# Mutating an antibody against a Chryseobacterium koreense protein

The target is the plasmid stabilization protein of Chryseobacterium koreense.

Target sequence: MIYEVINKELVDEDLFEGAYYYAQISIELSNRFLDEFHIAREFISKFPYANDEIYGENIRLHLLLKFPYHIHYVIDEERKQVIVLAVIFGKMGNIDFSRRK

Starting antibody Fv, numbered sequentially along each chain: VH: EVQLQESGPSLVKPSQTLSLTCSVTGDSITKDSWSWIRKFPGNKLEYMGYIFFFGSTNYHPSLKSRISITRDTSKNQHYLQLSSVTTEDTATYYCANSRGEYWGEGTLVTVSA VL: DIVLTQSPATLSVTPGDSVSLSCRASQSVDDDLHWYQQKSHESPRLLIKYADTLMSGIPSRFSGSGSGTDFTLSINSVETEDFGMYFCQQVLINPLTFGGGTKLEIK

The two are predicted to dock like this:
């Protein structure tokens, strides 16, 4: 089963920040970061339940393979959709998901 | 399929500004980052810089005071300006996507009095 | 800046020969090295990304190997269409840099 992946409004900003950070090192590192995100989107589209929910919440995390970034998403089973809420650096502090849901 | 084509003058006088256009067809330039590369006589390649998909730029340090890369998303074009040229700027100029997958045909620019 | 030294500068071969082209980096670039081919009157063509990953549409006679500072592009049984310039490029750290090239020519 393939789920439609939908990015919430602030996800583009998250991707910009990550890609821009890596581009200061090299443009190719920025390209790898974006490619890893696209590979991860494809994975969670096919296997949305492969990642467990975060304790006490319906939010799931998917780690990028080569980058310390987490994809935060929820599953809308009725619509067969994966809703990406954030793509953020894994060491960042508390994240307020209320503005992203 | 994505295609790139450079255009601009083939002859520029010393001290003038070299201005080139890269026209992109087959996809929006907002979906990728775009680079300028030049090849000098003697087959030496130099990566000049890029314009990021959100519009910011990064330039080779040796060119930073003279180079400007800009874009017009409505025309699906990006541009190179190199000011205060000398004969050492004579080269074939290429535009490419930042991954090096798509290249323009290249345009020879000769800087001569 | 990371300097890439390609050798030999010119390699003269007969079609059917197998060849290896060398690229040496002035410091480790991990696997962040690409190989390009440029034939006369053509634009560069990306052959191999990340040292050993062959691009789609590139013949399997091309292969890449190496990591760190020493990299090799190999062509098994050179064909007449393979003659031209070959460049390595490091993509680890800005400014991105190219090697000086190896000219593959008919003997």
């Amino acid at each position: 089963m393939i789920y439609e992946v939908i990015n919430k409004e602030l996800v583009d900003e998250d991707l910009f920040e990550g890609a821009y950070y890596y581009a200061q090192i090299s443009i190719e590192l920025s390209n790898r970061f974006l490619d890893e995100f696209h590979i991860a989107r494809e994975f969670i589209s096919k296997f949305p339940y492969a990642n467990d929910e975060i304790y006490g919440e319906n939010i799931r995390l998917h780690l990028l393979l080569k980058f310390p970034y987490h994809i935060h998403y929820v599953i809308d089973e009725e619509r067969k959709q994966v809703i990406v809420l954030a793509v953020i650096f894994g060491k960042m502090g508390n994240i307020d998901f209320s503005r992203r849901k | 399929e994505v295609q790139l084509q450079e255009s601009g003058p083939s002859l520029v006088k010393p001290s003038q500004t070299l201005s080139l256009t890269c026209s992109v067809t087959g996809d929006s330039i907002t979906k990728d980052s775009w680079s300028w590369i030049r090849k000098f006589p003697g087959n030496k390649l130099e990566y000049m810089g890029y314009i990021f998909f959100f519009g910011s730029t990064n330039y080779h340090p040796s060119l930073k005071s003279r180079i400007s890369i800009t874009r017009d998303t409505s025309k699906n074009q990006h541009y190179l300006q190199l000011s205060s040229v000398t004969t050492e700027d004579t080269a074939t100029y290429y535009c490419a996507n930042s991954r090096g997958e798509y290249w323009g045909e290249g345009t020879l620019v000769t800087v001569s009095a | 800046d990371i300097v890439l030294t390609q050798s030999p500068a010119t390699l003269s071969v007969t079609p059917g020969d197998s060849v290896s082209l060398s690229c040496r980096a002035s410091q480790s670039v991990d696997d962040d090295l690409h190989w390009y081919q440029q034939k006369s009157h053509e634009s560069p063509r990306l052959l191999i990304k990340y040292a050993d990953t062959l691009m789609s549409g590139i013949p399997s006679r091309f292969s890449g190997s190496g990591s760190g500072t020493d990299f090799t592009l190999s062509i098994n049984s050179v064909e007449t269409e393979d003659f031209g310039m070959y460049f390595c490029q490091q993509v680890l750290i800005n400014p991105l840099t190219f090697g000086g090239g190896t000219k593959l020519e008919i003997k």

All structures and outcomes here are computational predictions, judged at the interface, and none is measured.

## 1. Heavy-chain F53W + light-chain N94Q

This pair of mutations is predicted to destabilize the complex. In the starting design, our first incumbent, heavy-chain F53 in CDR-H2 rests against target A19 and L34. Light-chain N94 in CDR-L3 hydrogen-bonds to the backbone of target A23 and I25 and lies against S26. Both replacements are larger and may crowd these sites, but the candidate cannot be placed reliably, so the cause is uncertain.

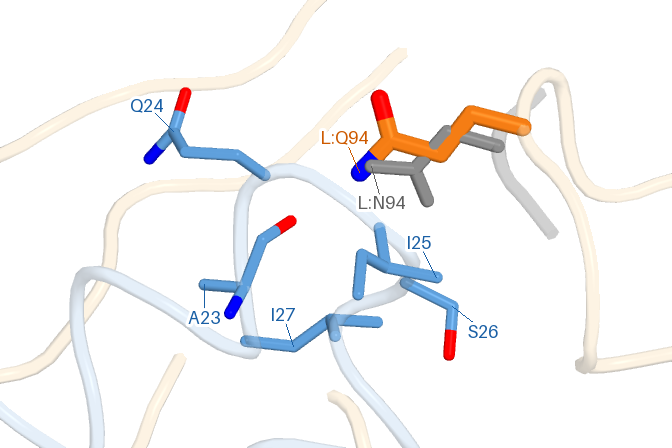
Light-chain N94Q laid onto the earlier pose near target A23 to I27, with the old side chain gray, the new one orange and the target blue. The close-ups each come from a single predicted structure, whose polar contacts are dashed; some don't hold up in repeat predictions, and the text doesn't count them.

## 2. Heavy-chain F52I + light-chain V91R

Computed binding goes down sharply. Heavy-chain F52 spreads its ring across a hydrophobic patch formed by target F16, A19, Y20, A23 and I27. Light-chain V91 sits against target E28 and hydrogen-bonds through its backbone to S26. No dependable pose emerges for the candidate. Isoleucine may cover the patch poorly, or arginine may be too long for the valine's place, despite the acid nearby.

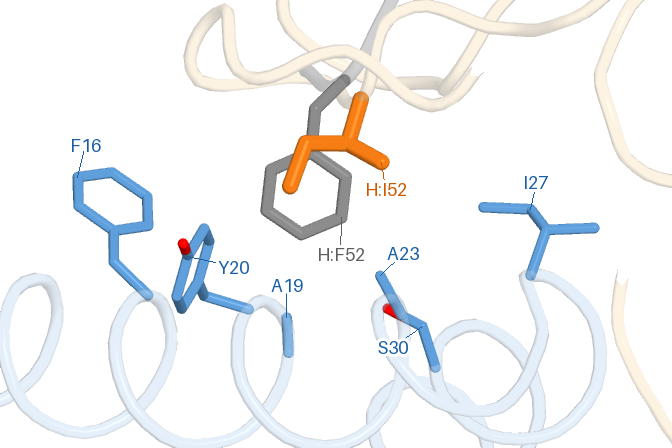
Heavy-chain F52I among target F16, A19, Y20, A23 and I27.

## 3. Light-chain D32S + L92I

These mutations are predicted to stabilize the complex, and the candidate becomes the incumbent. Light-chain D32 in CDR-L1 gives up a salt bridge to target R32, and position 92 in CDR-L3 loses its backbone hydrogen bond to target S26. Both new residues only graze the target.

Elsewhere, light-chain Y50 trades packing against target E28 for a hydrogen bond to its backbone, and heavy-chain F52 loses touch with target F16. These changes, mostly losses, do not explain the gain.

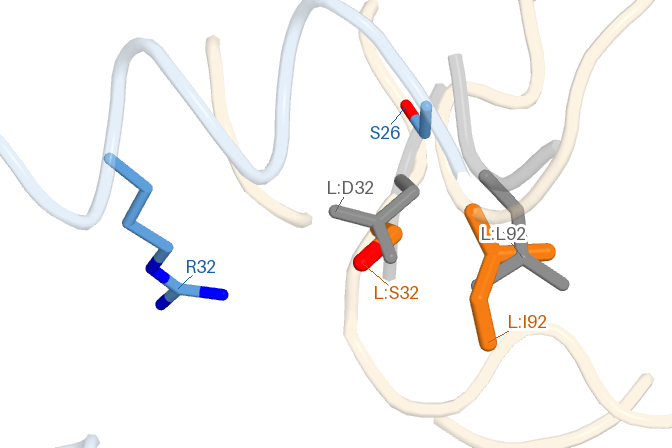
Light-chain D32S + L92I with target S26 and R32.

## 4. Heavy-chain R99H + light-chain N94T

Here computed binding goes down. Heavy-chain R99 in CDR-H3 lies along target N31 and forms a salt bridge with D35. Histidine, shorter and mostly neutral, instead meets target L34 and D35, hydrogen-bonding to the latter. Light-chain T94 touches target E28 and keeps none of the asparagine's bonds to the target backbone.

The whole pose shifts: light-chain K49 now pairs with target D35, while heavy-chain Y50 loses its bond to target A23. The original polar contacts probably help hold the antibody in register.

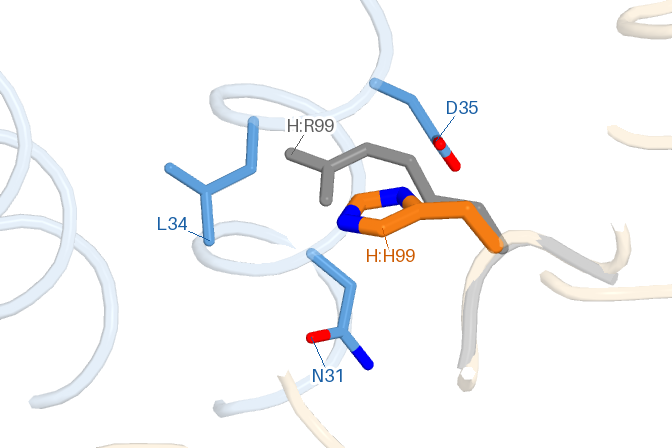
Heavy-chain R99H near target N31, L34 and D35, with the old binder laid onto the new pose.

## 5. Heavy-chain F54P + S56T

Together, these CDR-H2 mutations are predicted to destabilize the complex. Heavy-chain F54 leans on target Y20, whereas proline meets F16. Heavy-chain T56 settles against target Y20, which serine only brushes, and heavy-chain F52 regains target F16. The contacts offer no clear reason for the loss, though proline may constrain the loop unfavorably.

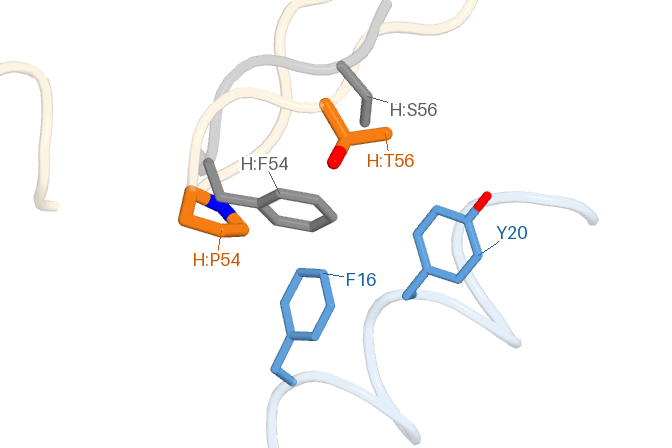
Heavy-chain F54P + S56T beside target F16 and Y20.

## 6. Heavy-chain S33R + S98N

The prediction is a large drop in binding. Heavy-chain S33 in CDR-H1 sits against target I27, and heavy-chain S98 in CDR-H3 hydrogen-bonds to target N31. The candidate has no trustworthy pose from which to read new contacts. A plausible inference is that at least one of these serines occupies a space too tight for its replacement.

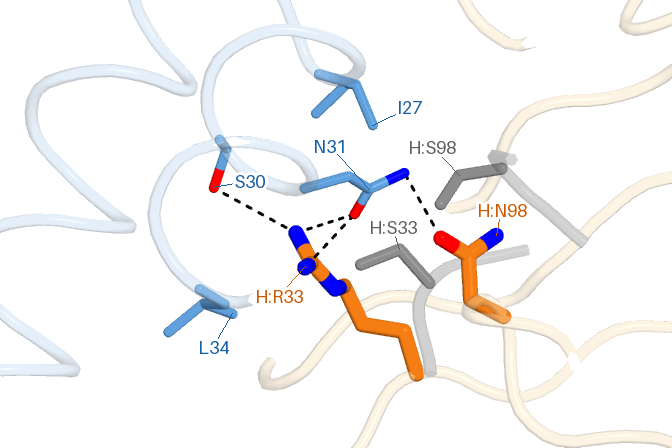
Heavy-chain S33R + S98N with target I27, S30, N31 and L34.

## 7. Heavy-chain S56A + light-chain I93E

Computed binding falls with this pair. Before and after mutation, heavy-chain residue 56 only skims target Y20, and light-chain residue 93 only skims target I25 and S26. Heavy-chain F52 gains target S30, but light-chain Y50 loses its bond to the backbone of target E28, and light-chain N94 no longer rests against target S26. The cost may therefore be indirect.

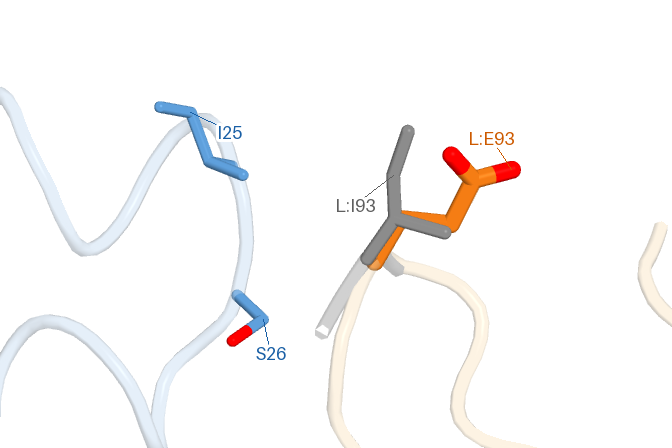
Light-chain I93E next to target I25 and S26.

## 8. Heavy-chain Y50W + S98N

This candidate is predicted to destabilize the complex severely. Heavy-chain Y50 in CDR-H2 hydrogen-bonds to the backbone of target A23 and presses against I27, while heavy-chain S98 bonds to target N31. Both replacements add bulk, and the pose becomes uncertain. S98N also appears in candidate 6, which makes it a suspect, although neither candidate isolates it.

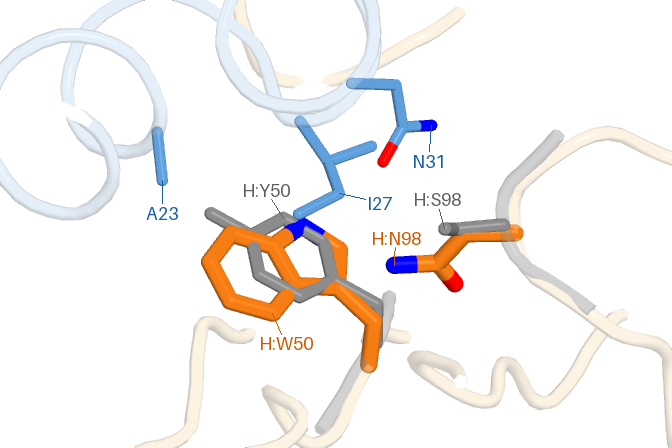
Heavy-chain Y50W + S98N with target A23, I27 and N31.

## 9. Heavy-chain F53W + light-chain S32H

With these mutations, computed binding goes down. Heavy-chain W53 meets the same target residues as phenylalanine, A19 and L34, and light-chain H32 adds a hydrogen bond to target R32, which serine hardly reaches. The contacts do not account for the decline. F53W is shared with candidate 1, so the larger ring may be a poor fit.

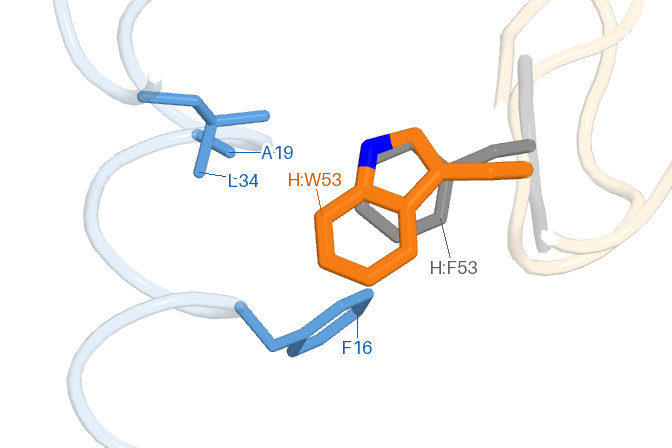
Heavy-chain F53W near target F16, A19 and L34.

## 10. Heavy-chain F54D

Computed binding goes up, and F54D is carried forward in the new incumbent. Heavy-chain residue 54 switches its contact from target Y20 to F16. Heavy-chain F52 also recovers target F16, and light-chain L96 closes against target I27.

Proline makes the same switch in candidate 5, where computed binding falls, so reaching F16 is no guarantee. Aspartate may suit a partly exposed loop position without proline's backbone restrictions, though the accompanying S56T clouds that comparison.

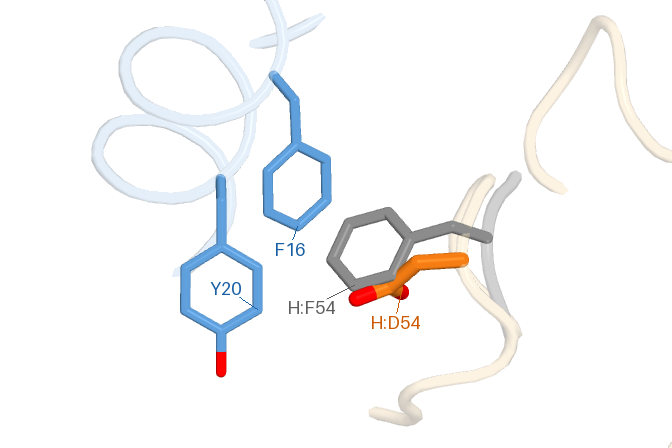
Heavy-chain F54D beside target F16 and Y20.

## 11. Light-chain I92L + I93F

A strong destabilization of the complex is predicted. The incumbent's CDR-L3 isoleucines make only glancing contact with target I25 and S26, and neither replacement keeps a consistent contact. Light-chain Y50 also loses its hydrogen bond to target E28. Residues at the margin may thus matter through how they position their neighbors.

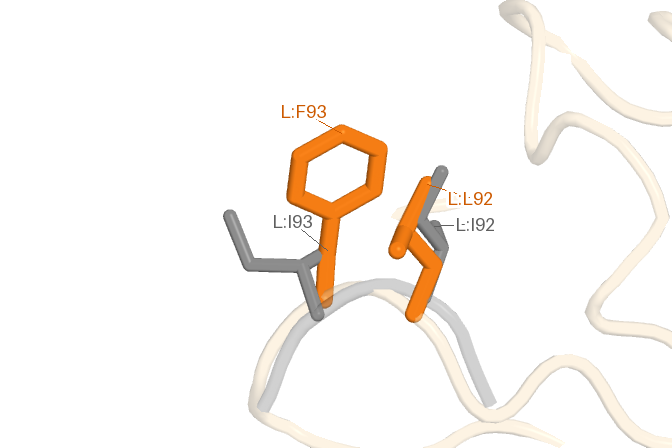
Light-chain I92L + I93F, with the old binder laid onto the new pose and no target residue close enough to draw.

## 12. Light-chain I92L + I93K

Computed binding is essentially unchanged, and the incumbent stays. Both positions still brush target I25 and S26, although light-chain N94 loses its packing against target I25. This candidate differs from the previous one only at light-chain 93, which points to phenylalanine as the source of that large loss. Flexible lysine can perhaps turn toward solvent where a rigid ring disturbs the loop.

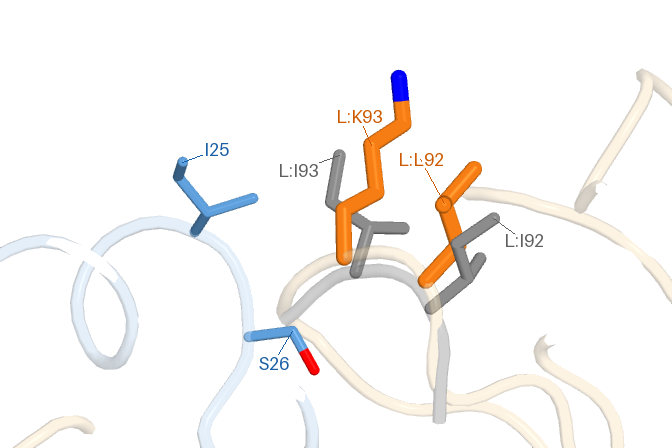
Light-chain I92L + I93K with target I25 and S26.

## 13. Light-chain D31Y

This single mutation sends computed binding steeply down. Light-chain D31 in CDR-L1 forms a salt bridge with target R32, and with tyrosine there the antibody finds no convincing placement. The incumbent already lacks the neighboring aspartate at light-chain 32, so the remaining charge may be especially valuable. Tyrosine's bulk could also contribute.

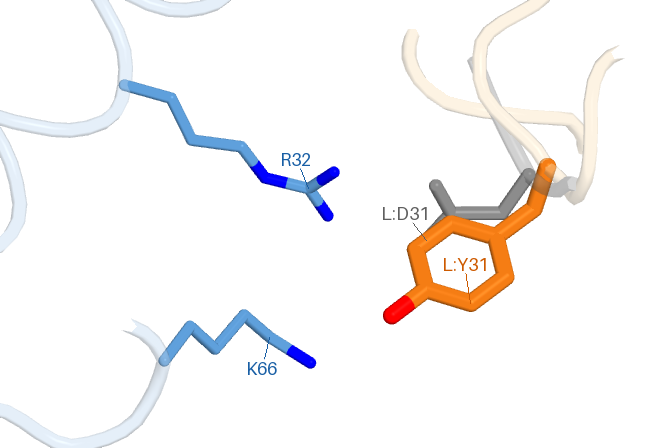
Light-chain D31Y laid onto the earlier pose, near target R32 and K66.

## 14. Heavy-chain Y50F

Predicted stability stays about level, so the incumbent is kept. Phenylalanine preserves the ring contact with target I27 but lacks the hydroxyl that bonds to the backbone of target A23. Light-chain N94 also loses its packing against target I25. The hydrogen bond seems to add little, perhaps because it only repays the cost of taking the hydroxyl out of water.

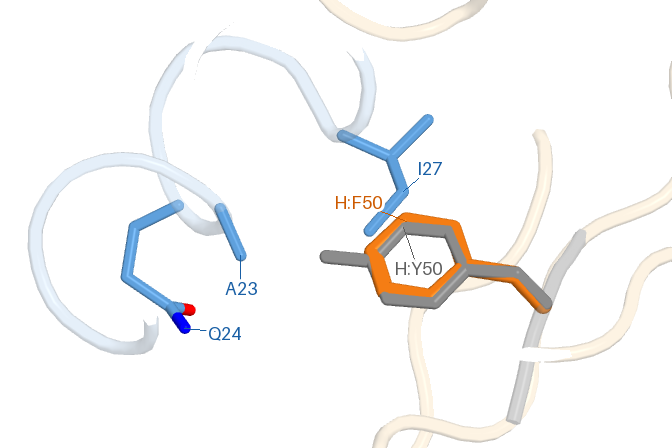
Heavy-chain Y50F with target A23, Q24 and I27.

## 15. Heavy-chain D32G + light-chain S32Y

The pair is predicted to stabilize the complex, and both mutations join the incumbent. Where light-chain S32 scarcely reaches target R32, tyrosine lies against both L29 and R32. An aromatic ring suits a leucine side chain and arginine's long, flat-ended one. Light-chain H34 also gains contact with target E28.

Heavy-chain residue 32 in CDR-H1 has no lasting target contact as aspartate or glycine. The tyrosine offers the more visible explanation, but glycine could help by altering loop shape or removing a charge.

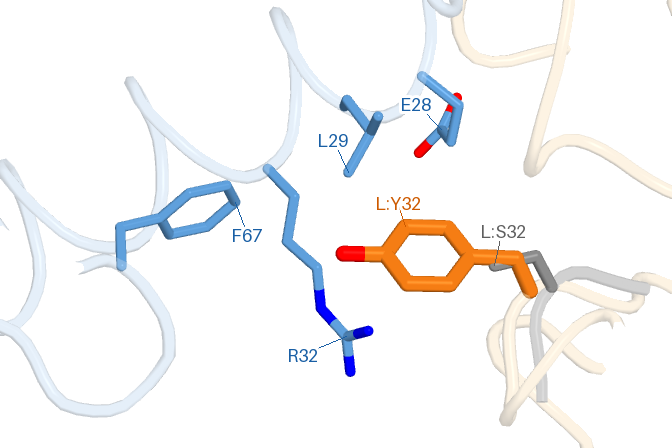
Light-chain S32Y among target E28, L29, R32 and F67.

## 16. Heavy-chain R99Y + light-chain N94L

Computed binding drops far below the incumbent's. Heavy-chain R99 bonds to the backbone of target N31 and pairs with D35, while light-chain N94 bonds to the backbone of target A23, I25 and I27. Tyrosine cannot form the salt bridge, and leucine's side chain cannot hydrogen-bond. Either loss could matter, but the candidate's pose is too uncertain to tell.

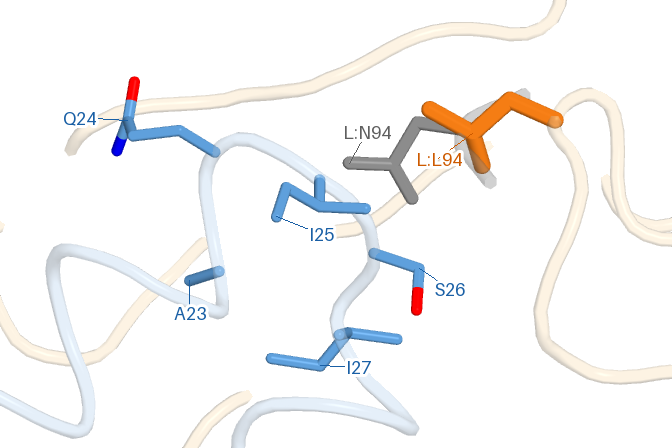
Light-chain N94L beside target A23 to I27.

## 17. Heavy-chain S33A

There is no appreciable change in computed binding, and the incumbent keeps its serine. Alanine nestles against target I27, which serine now touches only lightly. The hydroxyl appears dispensable. Alongside candidate 6, this suggests that small size matters more here than polarity.

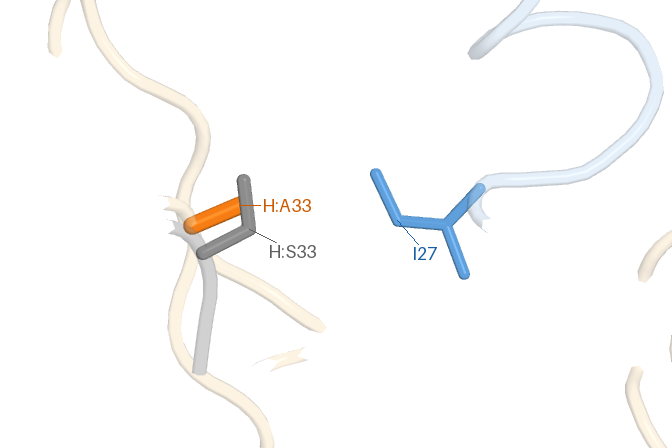
Heavy-chain S33A next to target I27.

## 18. Heavy-chain R99I + light-chain Y50V

These mutations are predicted to destabilize the complex greatly. Isoleucine removes the charged group that heavy-chain R99 presents to target D35. Valine removes the ring and hydroxyl of light-chain Y50 in CDR-L2, which lies against target E28 and R32 and hydrogen-bonds to E28. No reliable pose results. Short, branched hydrophobic residues probably match this charged surface poorly, though their separate effects are unknown.

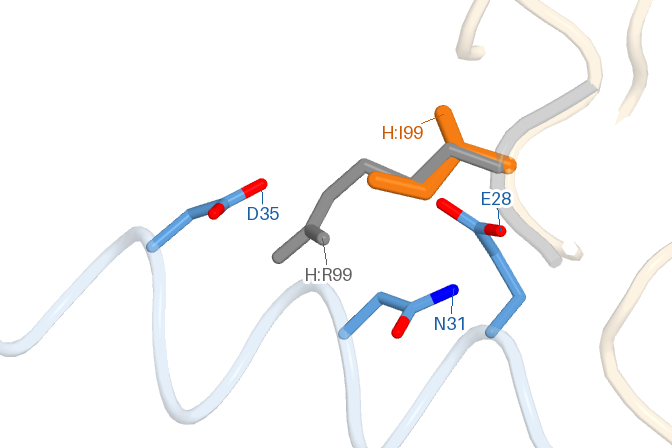
Heavy-chain R99I laid onto the earlier pose, near target E28, N31 and D35.

## The best design and what the target wants

Candidate 15 is the best overall, carrying heavy-chain D32G + F54D and light-chain D32Y + L92I relative to the start. Its computed binding is far above the starting design's, and its interface is predicted with moderate confidence.

Final design: VH: EVQLQESGPSLVKPSQTLSLTCSVTGDSITKGSWSWIRKFPGNKLEYMGYIFFDGSTNYHPSLKSRISITRDTSKNQHYLQLSSVTTEDTATYYCANSRGEYWGEGTLVTVSA VL: DIVLTQSPATLSVTPGDSVSLSCRASQSVDDYLHWYQQKSHESPRLLIKYADTLMSGIPSRFSGSGSGTDFTLSINSVETEDFGMYFCQQVIINPLTFGGGTKLEIK

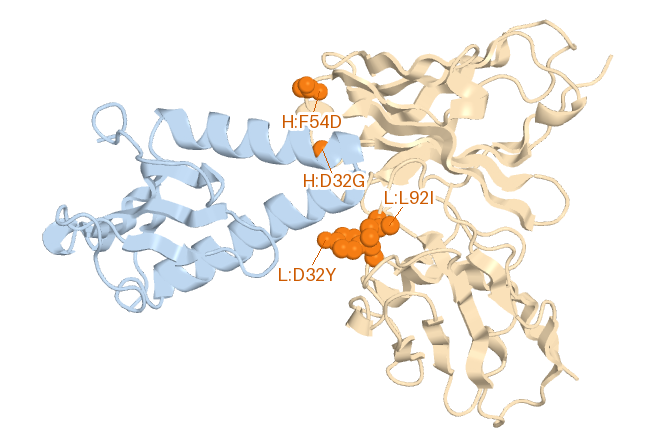
The whole final complex, with the target pale blue, the binder pale orange and the side chains that differ from the start as orange spheres.

On the target's hydrophobic patch of F16, A19, Y20, A23, I27 and L34, the predictions favor aromatic rings at heavy-chain 50, 52 and 53, supported by light-chain L96. Tyrosine and phenylalanine serve about equally at heavy-chain 50, while aspartate is preferred to phenylalanine at heavy-chain 54. Near target I27 and N31, they favor small residues: serine or alanine at heavy-chain 33 and serine at heavy-chain 98.

On the polar surface, the favored design pairs light-chain D31 with target R32 and heavy-chain R99 with target D35. Light-chain N94 bonds to the target backbone around I25, and the backbone of light-chain V91 bonds to target S26. Tyrosines at light-chain 32 and 50 cover target E28, L29 and R32.

The predictions argue most directly against tyrosine at light-chain 31 and phenylalanine at light-chain 93. On the evidence of paired mutations alone, they also discourage replacing heavy-chain R99 or light-chain N94, enlarging heavy-chain 33 or 98, and putting tryptophan at heavy-chain 50 or 53. Overall, they favor preserving the central rings and polar anchors while adjusting the residues around them.